The target is the PD-(D/E)XK nuclease domain-containing protein from Oceanivirga salmonicida.

Target sequence: KQVYAKDIKTYERAYRTLIATLFNLSGYYIAKVEQKAGIGEADIILLPAYMTRQAKLIELKCVDTPKDIENKHKEAKEQIEAKKYKDYFTDEQLEGLQIYTMICCNYEVSIREVK

Starting minibinder sequence: GIEEFLEYLDVAKREIKELFSARLDAAVQKHKDDKAAREKPEKRYKELFAETDKLFEELKKNAGKKSEEERDLSIIELLAKVVAKYLDLKFEDN

Predicted starting complex, target first:
Amino acid sequence: KQVYAKDIKTYERAYRTLIATLFNLSGYYIAKVEQKAGIGEADIILLPAYMTRQAKLIELKCVDTPKDIENKHKEAKEQIEAKKYKDYFTDEQLEGLQIYTMICCNYEVSIREVK
Amino acid sequence: GIEEFLEYLDVAKREIKELFSARLDAAVQKHKDDKAAREKPEKRYKELFAETDKLFEELKKNAGKKSEEERDLSIIELLAKVVAKYLDLKFEDN
Repeated sequence: KQVYAKDIKTYERAYRTLIATLFNLSGYYIAKVEQKAGIGEADIILLPAYMTRQAKLIELKCVDTPKDIENKHKEAKEQIEAKKYKDYFTDEQLEGLQIYTMICCNYEVSIREVK
Repeated sequence: GIEEFLEYLDVAKREIKELFSARLDAAVQKHKDDKAAREKPEKRYKELFAETDKLFEELKKNAGKKSEEERDLSIIELLAKVVAKYLDLKFEDN
């Protein structure tokens, strides 16, 4: 029997794990979840298996109210900066690093690239 | 390039559908003696398969119109949508 907690943090963990697993199974990325980075833990780091692809950093939040999506994108971006997650990467990886914030609400997803 | 992207989509779609098939088989087996009870998950998962196929086909059709960065974002969006719908089905059954 699977034990479910219906709180939003349990949903976040399931999203994070499945997305990382699917990327890792493709063979084109090595996926890291809850990876120590800077002064915290980054949600998802994707390291390319081939030189033609770029590393990716994804910060994921779940909300239950659509009105909160914009604030959560802002919070996720601020968390990436405050926790210094970019410190995980080498200078070469940073040059092409793609950073996304992903906000999941009511089984829909909003994704933004952070510049 | 685009050839690598298309190969990735084929692999990702196959892995996702294997996950869905395993969950559907489990739901069908759980209700093997109750036809009415297994019709709901059969319908829900068939709809998920069809939507997943549609999302992958549209991305493949439009791949040549996208930059490499746009293609990367597109696959992230597709996987997030598919995972969201799968999780909705998985948690609803409990």

All structures and binding outcomes here are computed predictions, not measurements.

## Design 1: N94V

If N94V is engineered into the binder, the target is predicted to find it an essentially unchanged partner. Neither asparagine nor valine makes steady target contact from this loop position, which probably explains the indifference. The starting design is retained.

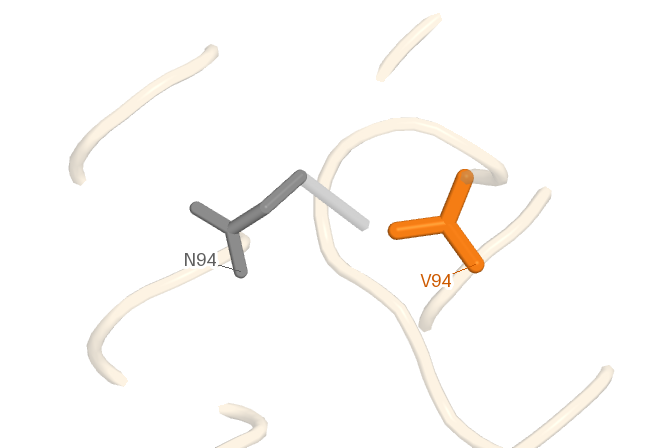
N94V, with the old binder laid onto the new pose, the old side chain gray and the new one orange; target residues, blue in close-ups, are too distant to appear. Only one of the repeated predictions is pictured each time, with dashes for its possible hydrogen bonds; the text goes by what most predictions agree on, which may be fewer bonds.

## Design 2: F5Y

In the model, F5Y renders the binder no more or less sticky toward the target. F5, in helix 1, only grazes target R53, and tyrosine finds no steady partner for its added hydroxyl. The swap is not kept.

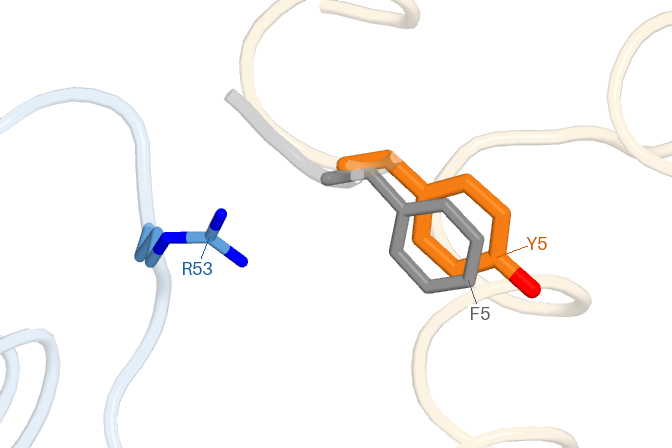
F5Y beside target R53.

## Design 3: A80E

With A80E, predicted binding is weakened relative to the best design so far. A80, in helix 3, rests against target M102 and V109, whereas the variant cannot be placed reliably. A larger, charged side chain probably suits this nonpolar strand surface poorly, and alanine stays.

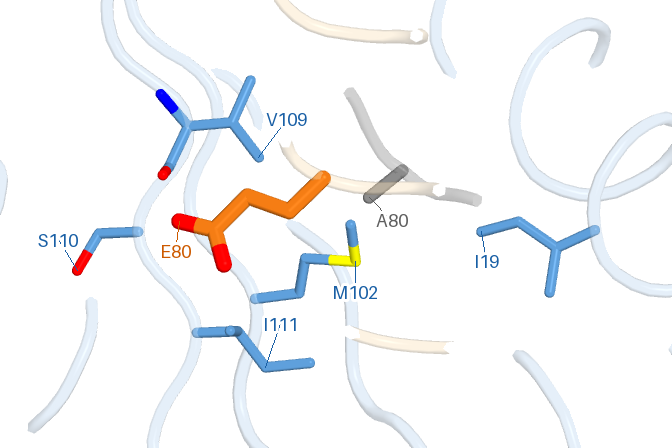
A80E with target I19, M102, V109 and I111.

## Design 4: L79M/V83W/A84V

The expected effect of L79M/V83W/A84V is weaker binding. In helix 3, L79 originally meets target F23, V83 meets target Y15, L18 and I19, and A84 meets target Y15 and Y107. The variant has no dependable binding geometry. Crowding by the bulkier side chains is plausible, but no single swap can be blamed, and all three are dropped.

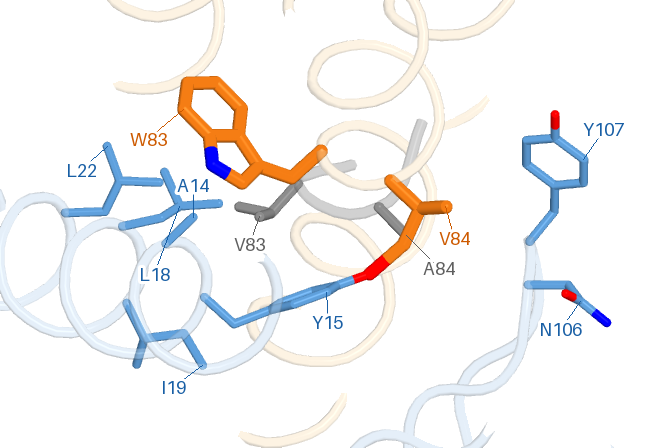
V83W and A84V with target Y15, L18, I19 and Y107.

## Design 5: Y8E

If Y8E is built into the binder, the target is predicted to find it a tighter partner. Y8, in helix 1, lies against target F23, S26 and Y28. Glutamate keeps only the Y28 contact among these, but also reaches target R53 and forms a salt bridge. The charge pairing appears to outweigh the lost aromatic packing, and Y8E is carried forward.

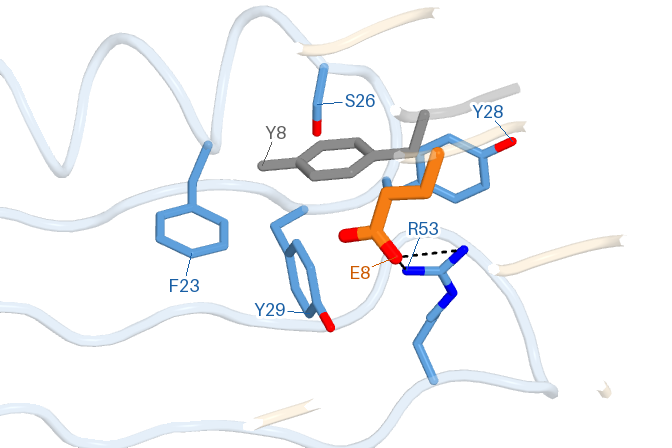
Y8E with target F23, S26, Y28 and R53.

## Design 6: E15F

E15F renders the modelled binder far less sticky toward the target. E15, in helix 1, leans on target L25, and the variant yields no trustworthy arrangement. Phenylalanine might seem a natural neighbour for leucine, so the contacts do not explain the loss. E15 is retained.

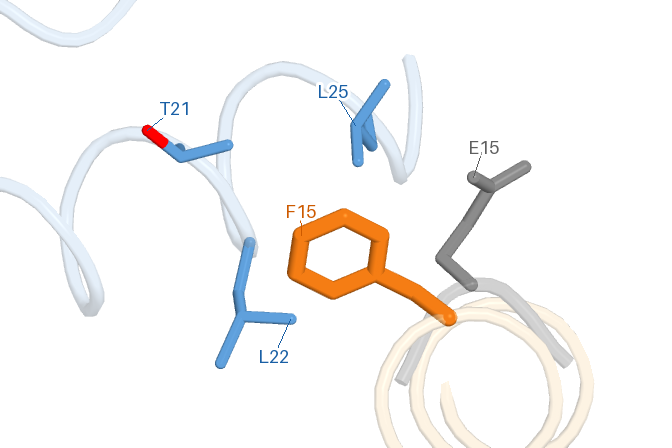
E15F with target T21, L22 and L25.

## Design 7: E4D/L19H/L73E

With E4D/L19H/L73E, predicted binding is greatly weakened relative to the best design so far. Beforehand, binder E4 hydrogen-bonds to target T52 and pairs with target R53, while L19, also in helix 1, skims target L18 and L22. In helix 3, L73 covers target Y100 and I111. The variant cannot be positioned with confidence. Placing a charge on that hydrophobic patch is a plausible cost, though the swaps are not separated. None is kept.

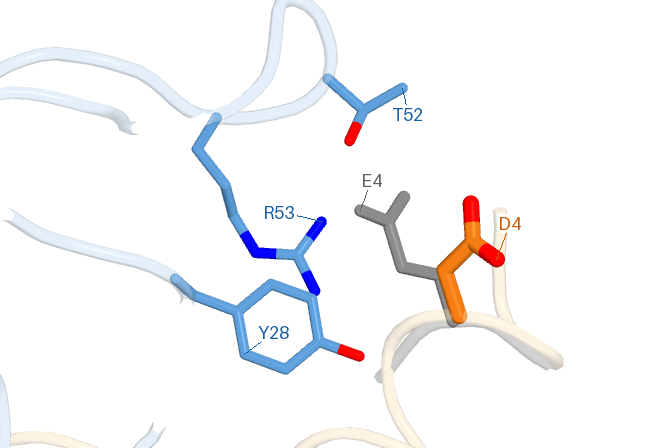
E4D with target Y28, T52 and R53.

## Design 8: E8Q/I16F/A80R

The expected effect of E8Q/I16F/A80R is much weaker binding. Before the swaps, E8 forms its salt bridge with target R53, I16 in helix 1 touches target L22, and A80 sits against target Y15, M102 and V109. The new contacts are uncertain. Glutamine removes a paired charge, phenylalanine adds bulk, and arginine brings both length and charge to an alanine site; any could contribute. The set is discarded.

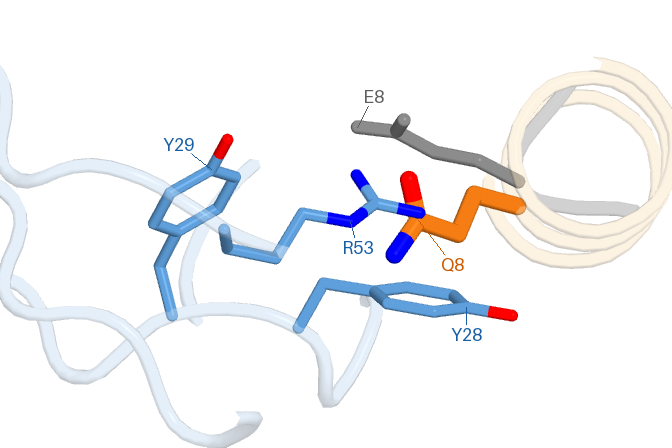
E8Q, with the variant laid onto the earlier design's pose, near target Y28, Y29 and R53.

## Design 9: L19I

If L19I is introduced, the target is predicted to find the binder a tighter partner. Both isomers only brush target L18 and L22, so the local contacts do not explain the gain. Elsewhere, binder E4 gains contact with target Y28, and binder A84 gains a backbone hydrogen bond to target Y11. L19I joins Y8E.

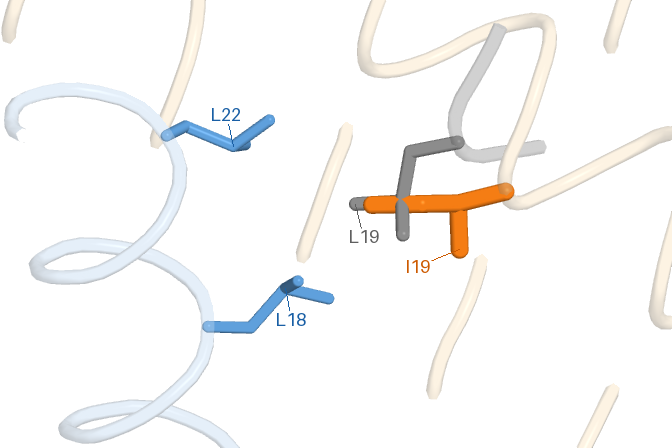
L19I with target L18 and L22.

## Design 10: A80P

In the prediction, A80P renders the binder far less sticky toward the target. A80 contacts target M102 and V109 and makes a backbone hydrogen bond to target Y15; no reliable complex emerges with proline. Lacking an amide hydrogen, proline probably distorts helix 3 where it meets the target. Alanine stays.

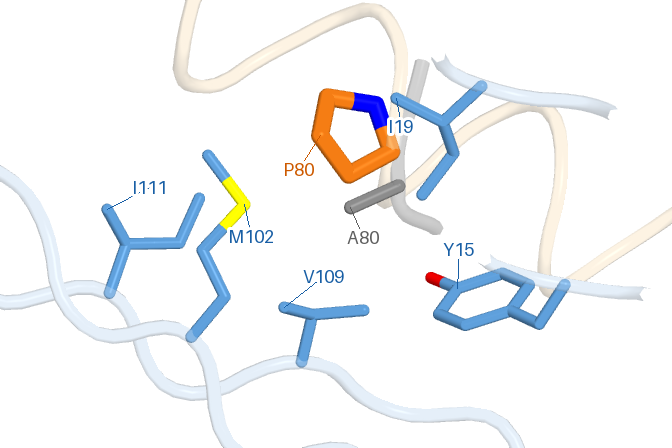
A80P with target Y15, M102 and V109.

## Design 11: D72N

With D72N, computed binding is weakened relative to the best design so far. D72, in helix 3, forms a salt bridge with target K56 and a hydrogen bond with target Q98. Asparagine, similar in size but neutral, keeps only the hydrogen bond. This suggests that the charge itself matters, and D72 is retained.

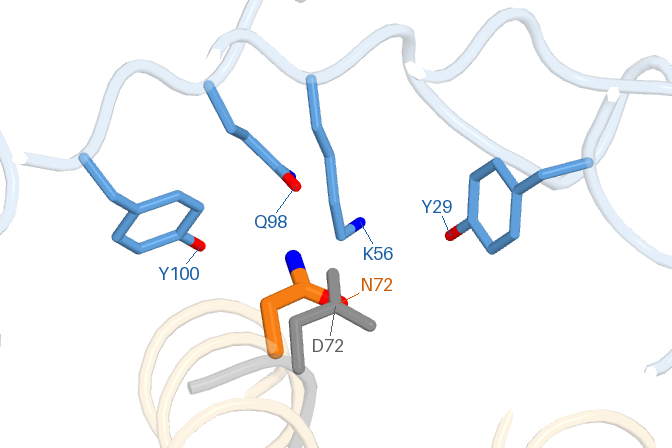
D72N with target Y29, K56, Q98 and Y100.

## Design 12: L79Q/K81E

The expected effect of L79Q/K81E is much weaker binding. L79 lies against target L22 and F23, while glutamine holds only F23. Binder position 81, also in helix 3, has marginal contact with target Y15 and V109 as either residue. A polar amide on a hydrophobic surface may be the cost, but the charge reversal could also contribute. Both swaps are dropped.

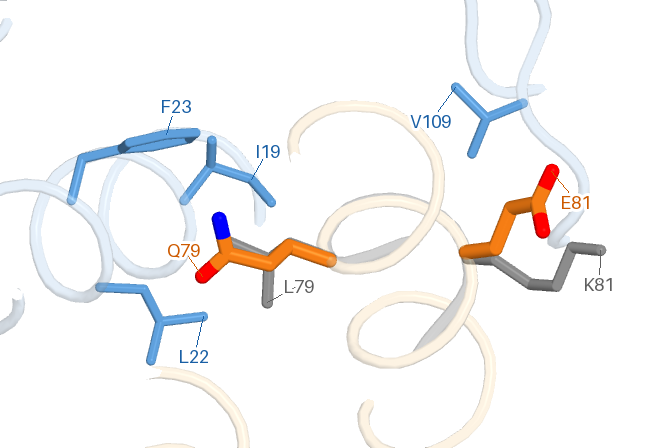
L79Q/K81E with target I19, L22, F23 and V109.

## Design 13: L79F

If L79F is engineered into the binder, the target is predicted to find it a tighter partner. Phenylalanine keeps the contacts with target L22 and F23, and its larger ring may cover them more fully. Among other shifts, binder I75 now reaches target F23, and binder I76 trades target K56 for I58. L79F is carried forward with Y8E and L19I.

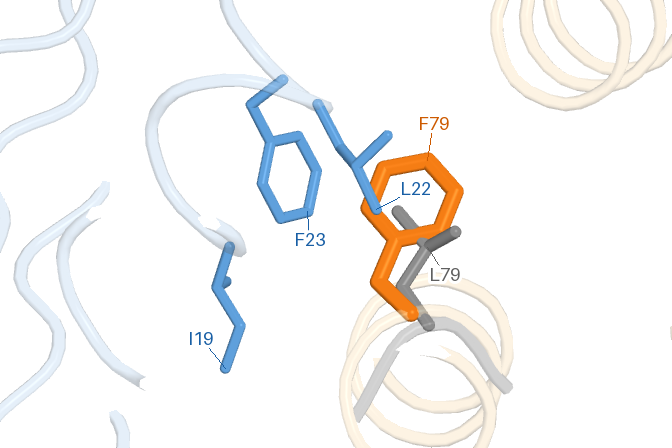
L79F with target I19, L22 and F23.

## Design 14: I19F/L73F/F91D

I19F/L73F/F91D renders the modelled binder stickier toward the target. Binder I19 scarcely reaches target L18, whereas F19 settles against target T21 and L25. F73 keeps leucine's contacts with target Y100 and I111 and adds R112. Near the end of helix 3, F91 rests on target Y11, while D91 contacts and hydrogen-bonds to both target Y11 and Y107.

The new rings offer more reach, and a carboxylate suits tyrosine hydroxyls, but each swap's share of the gain is unknown. All three are kept.

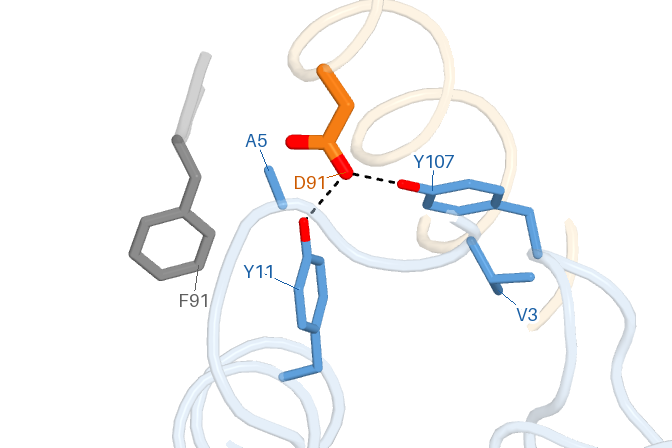
F91D, with the old binder laid onto the new pose, near target Y11 and Y107.

## Design 15: A84M

With A84M, predicted binding is weakened relative to the best design so far. Methionine retains alanine's contacts with target Y15 and Y107 and adds C104 and V109. However, binder F73 loses target R112 and binder L87 loses target Y107, so the longer side chain may disturb the seating of helix 3. A84 is retained.

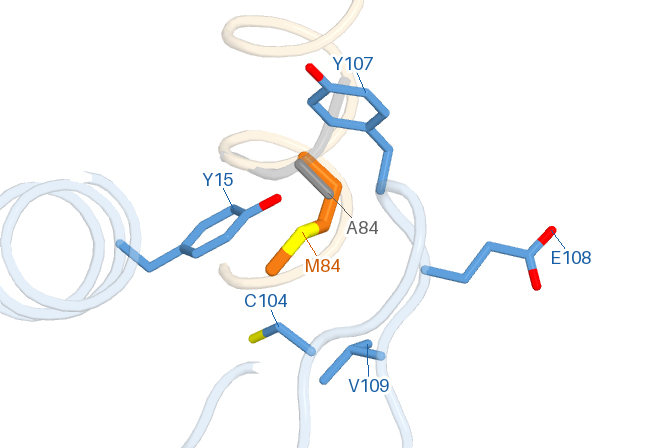
A84M with target Y15, C104, Y107 and V109.

## Design 16: E4D/D93L

The expected effect of E4D/D93L is stronger binding. E4 by now only grazes target T52, whereas the shorter D4 forms a salt bridge with target R53. Binder position 93, in helix 3, has no steady target contact before or after. The salt bridge is the more visible explanation, though neither swap is isolated. Both are kept. E4D also appears in design 7, which shows that a swap in a losing set need not be harmful in another context.

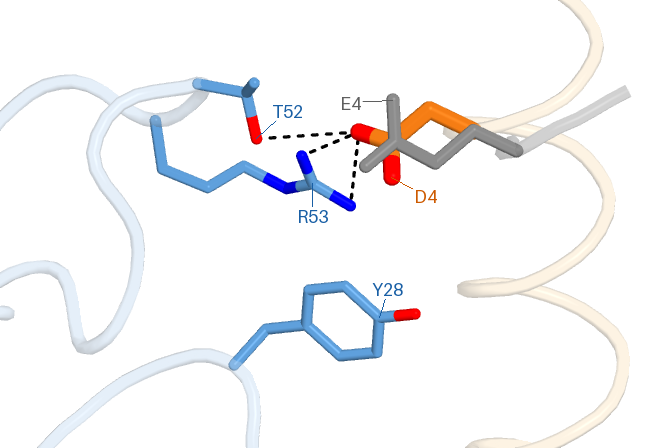
E4D with target Y28, T52 and R53.

## The best design overall

Design 16 is the best overall, carrying E4D/Y8E/L19F/L73F/L79F/F91D/D93L relative to the start. It is predicted to bind far better than the starting design, and its interface is modelled with confidence.

Final sequence: GIEDFLEELDVAKREIKEFFSARLDAAVQKHKDDKAAREKPEKRYKELFAETDKLFEELKKNAGKKSEEERDFSIIELFAKVVAKYLDLKDELN

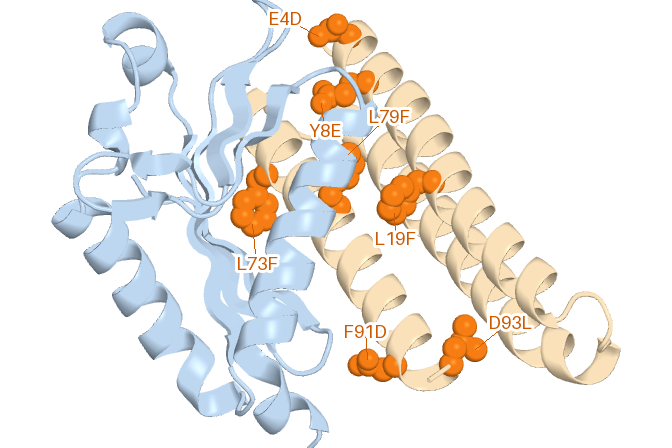
The whole final complex, with the target pale blue, the binder pale orange and the side chains that differ from the start as orange spheres.

## What this target wants from a binder

The predictions favor a hydrophobic face on binder helix 3. F79, V83, Y86 and L87 cover the target's helical surface around Y15, L18, L22 and F23, while F73 and I76 extend onto the target strands around Y100. Helix 1 adds E15, I16 and F19 along target L22 and L25. Phenylalanine is favored on its own at binder position 79, and as part of a combination at 19 and 73. At binder positions 80 and 84, alanine is preferred to every replacement tried.

Around this core, the predictions favor acidic side chains with specific partners: binder D4 and E8 for target R53, D72 for target K56 and Q98, and D91 for target Y11 and Y107. Single swaps support E8 and D72, whereas the evidence for D4 and D91 comes from combinations.

On the binder, the predictions argue against charge or proline at 80, methionine at 84, loss of charge at 72 and phenylalanine at 15. Less certainly, they disfavor polar residues at 73 and 79 and tryptophan at 83. The swaps at 5 and 94, which make little or no target contact, bring no predicted benefit.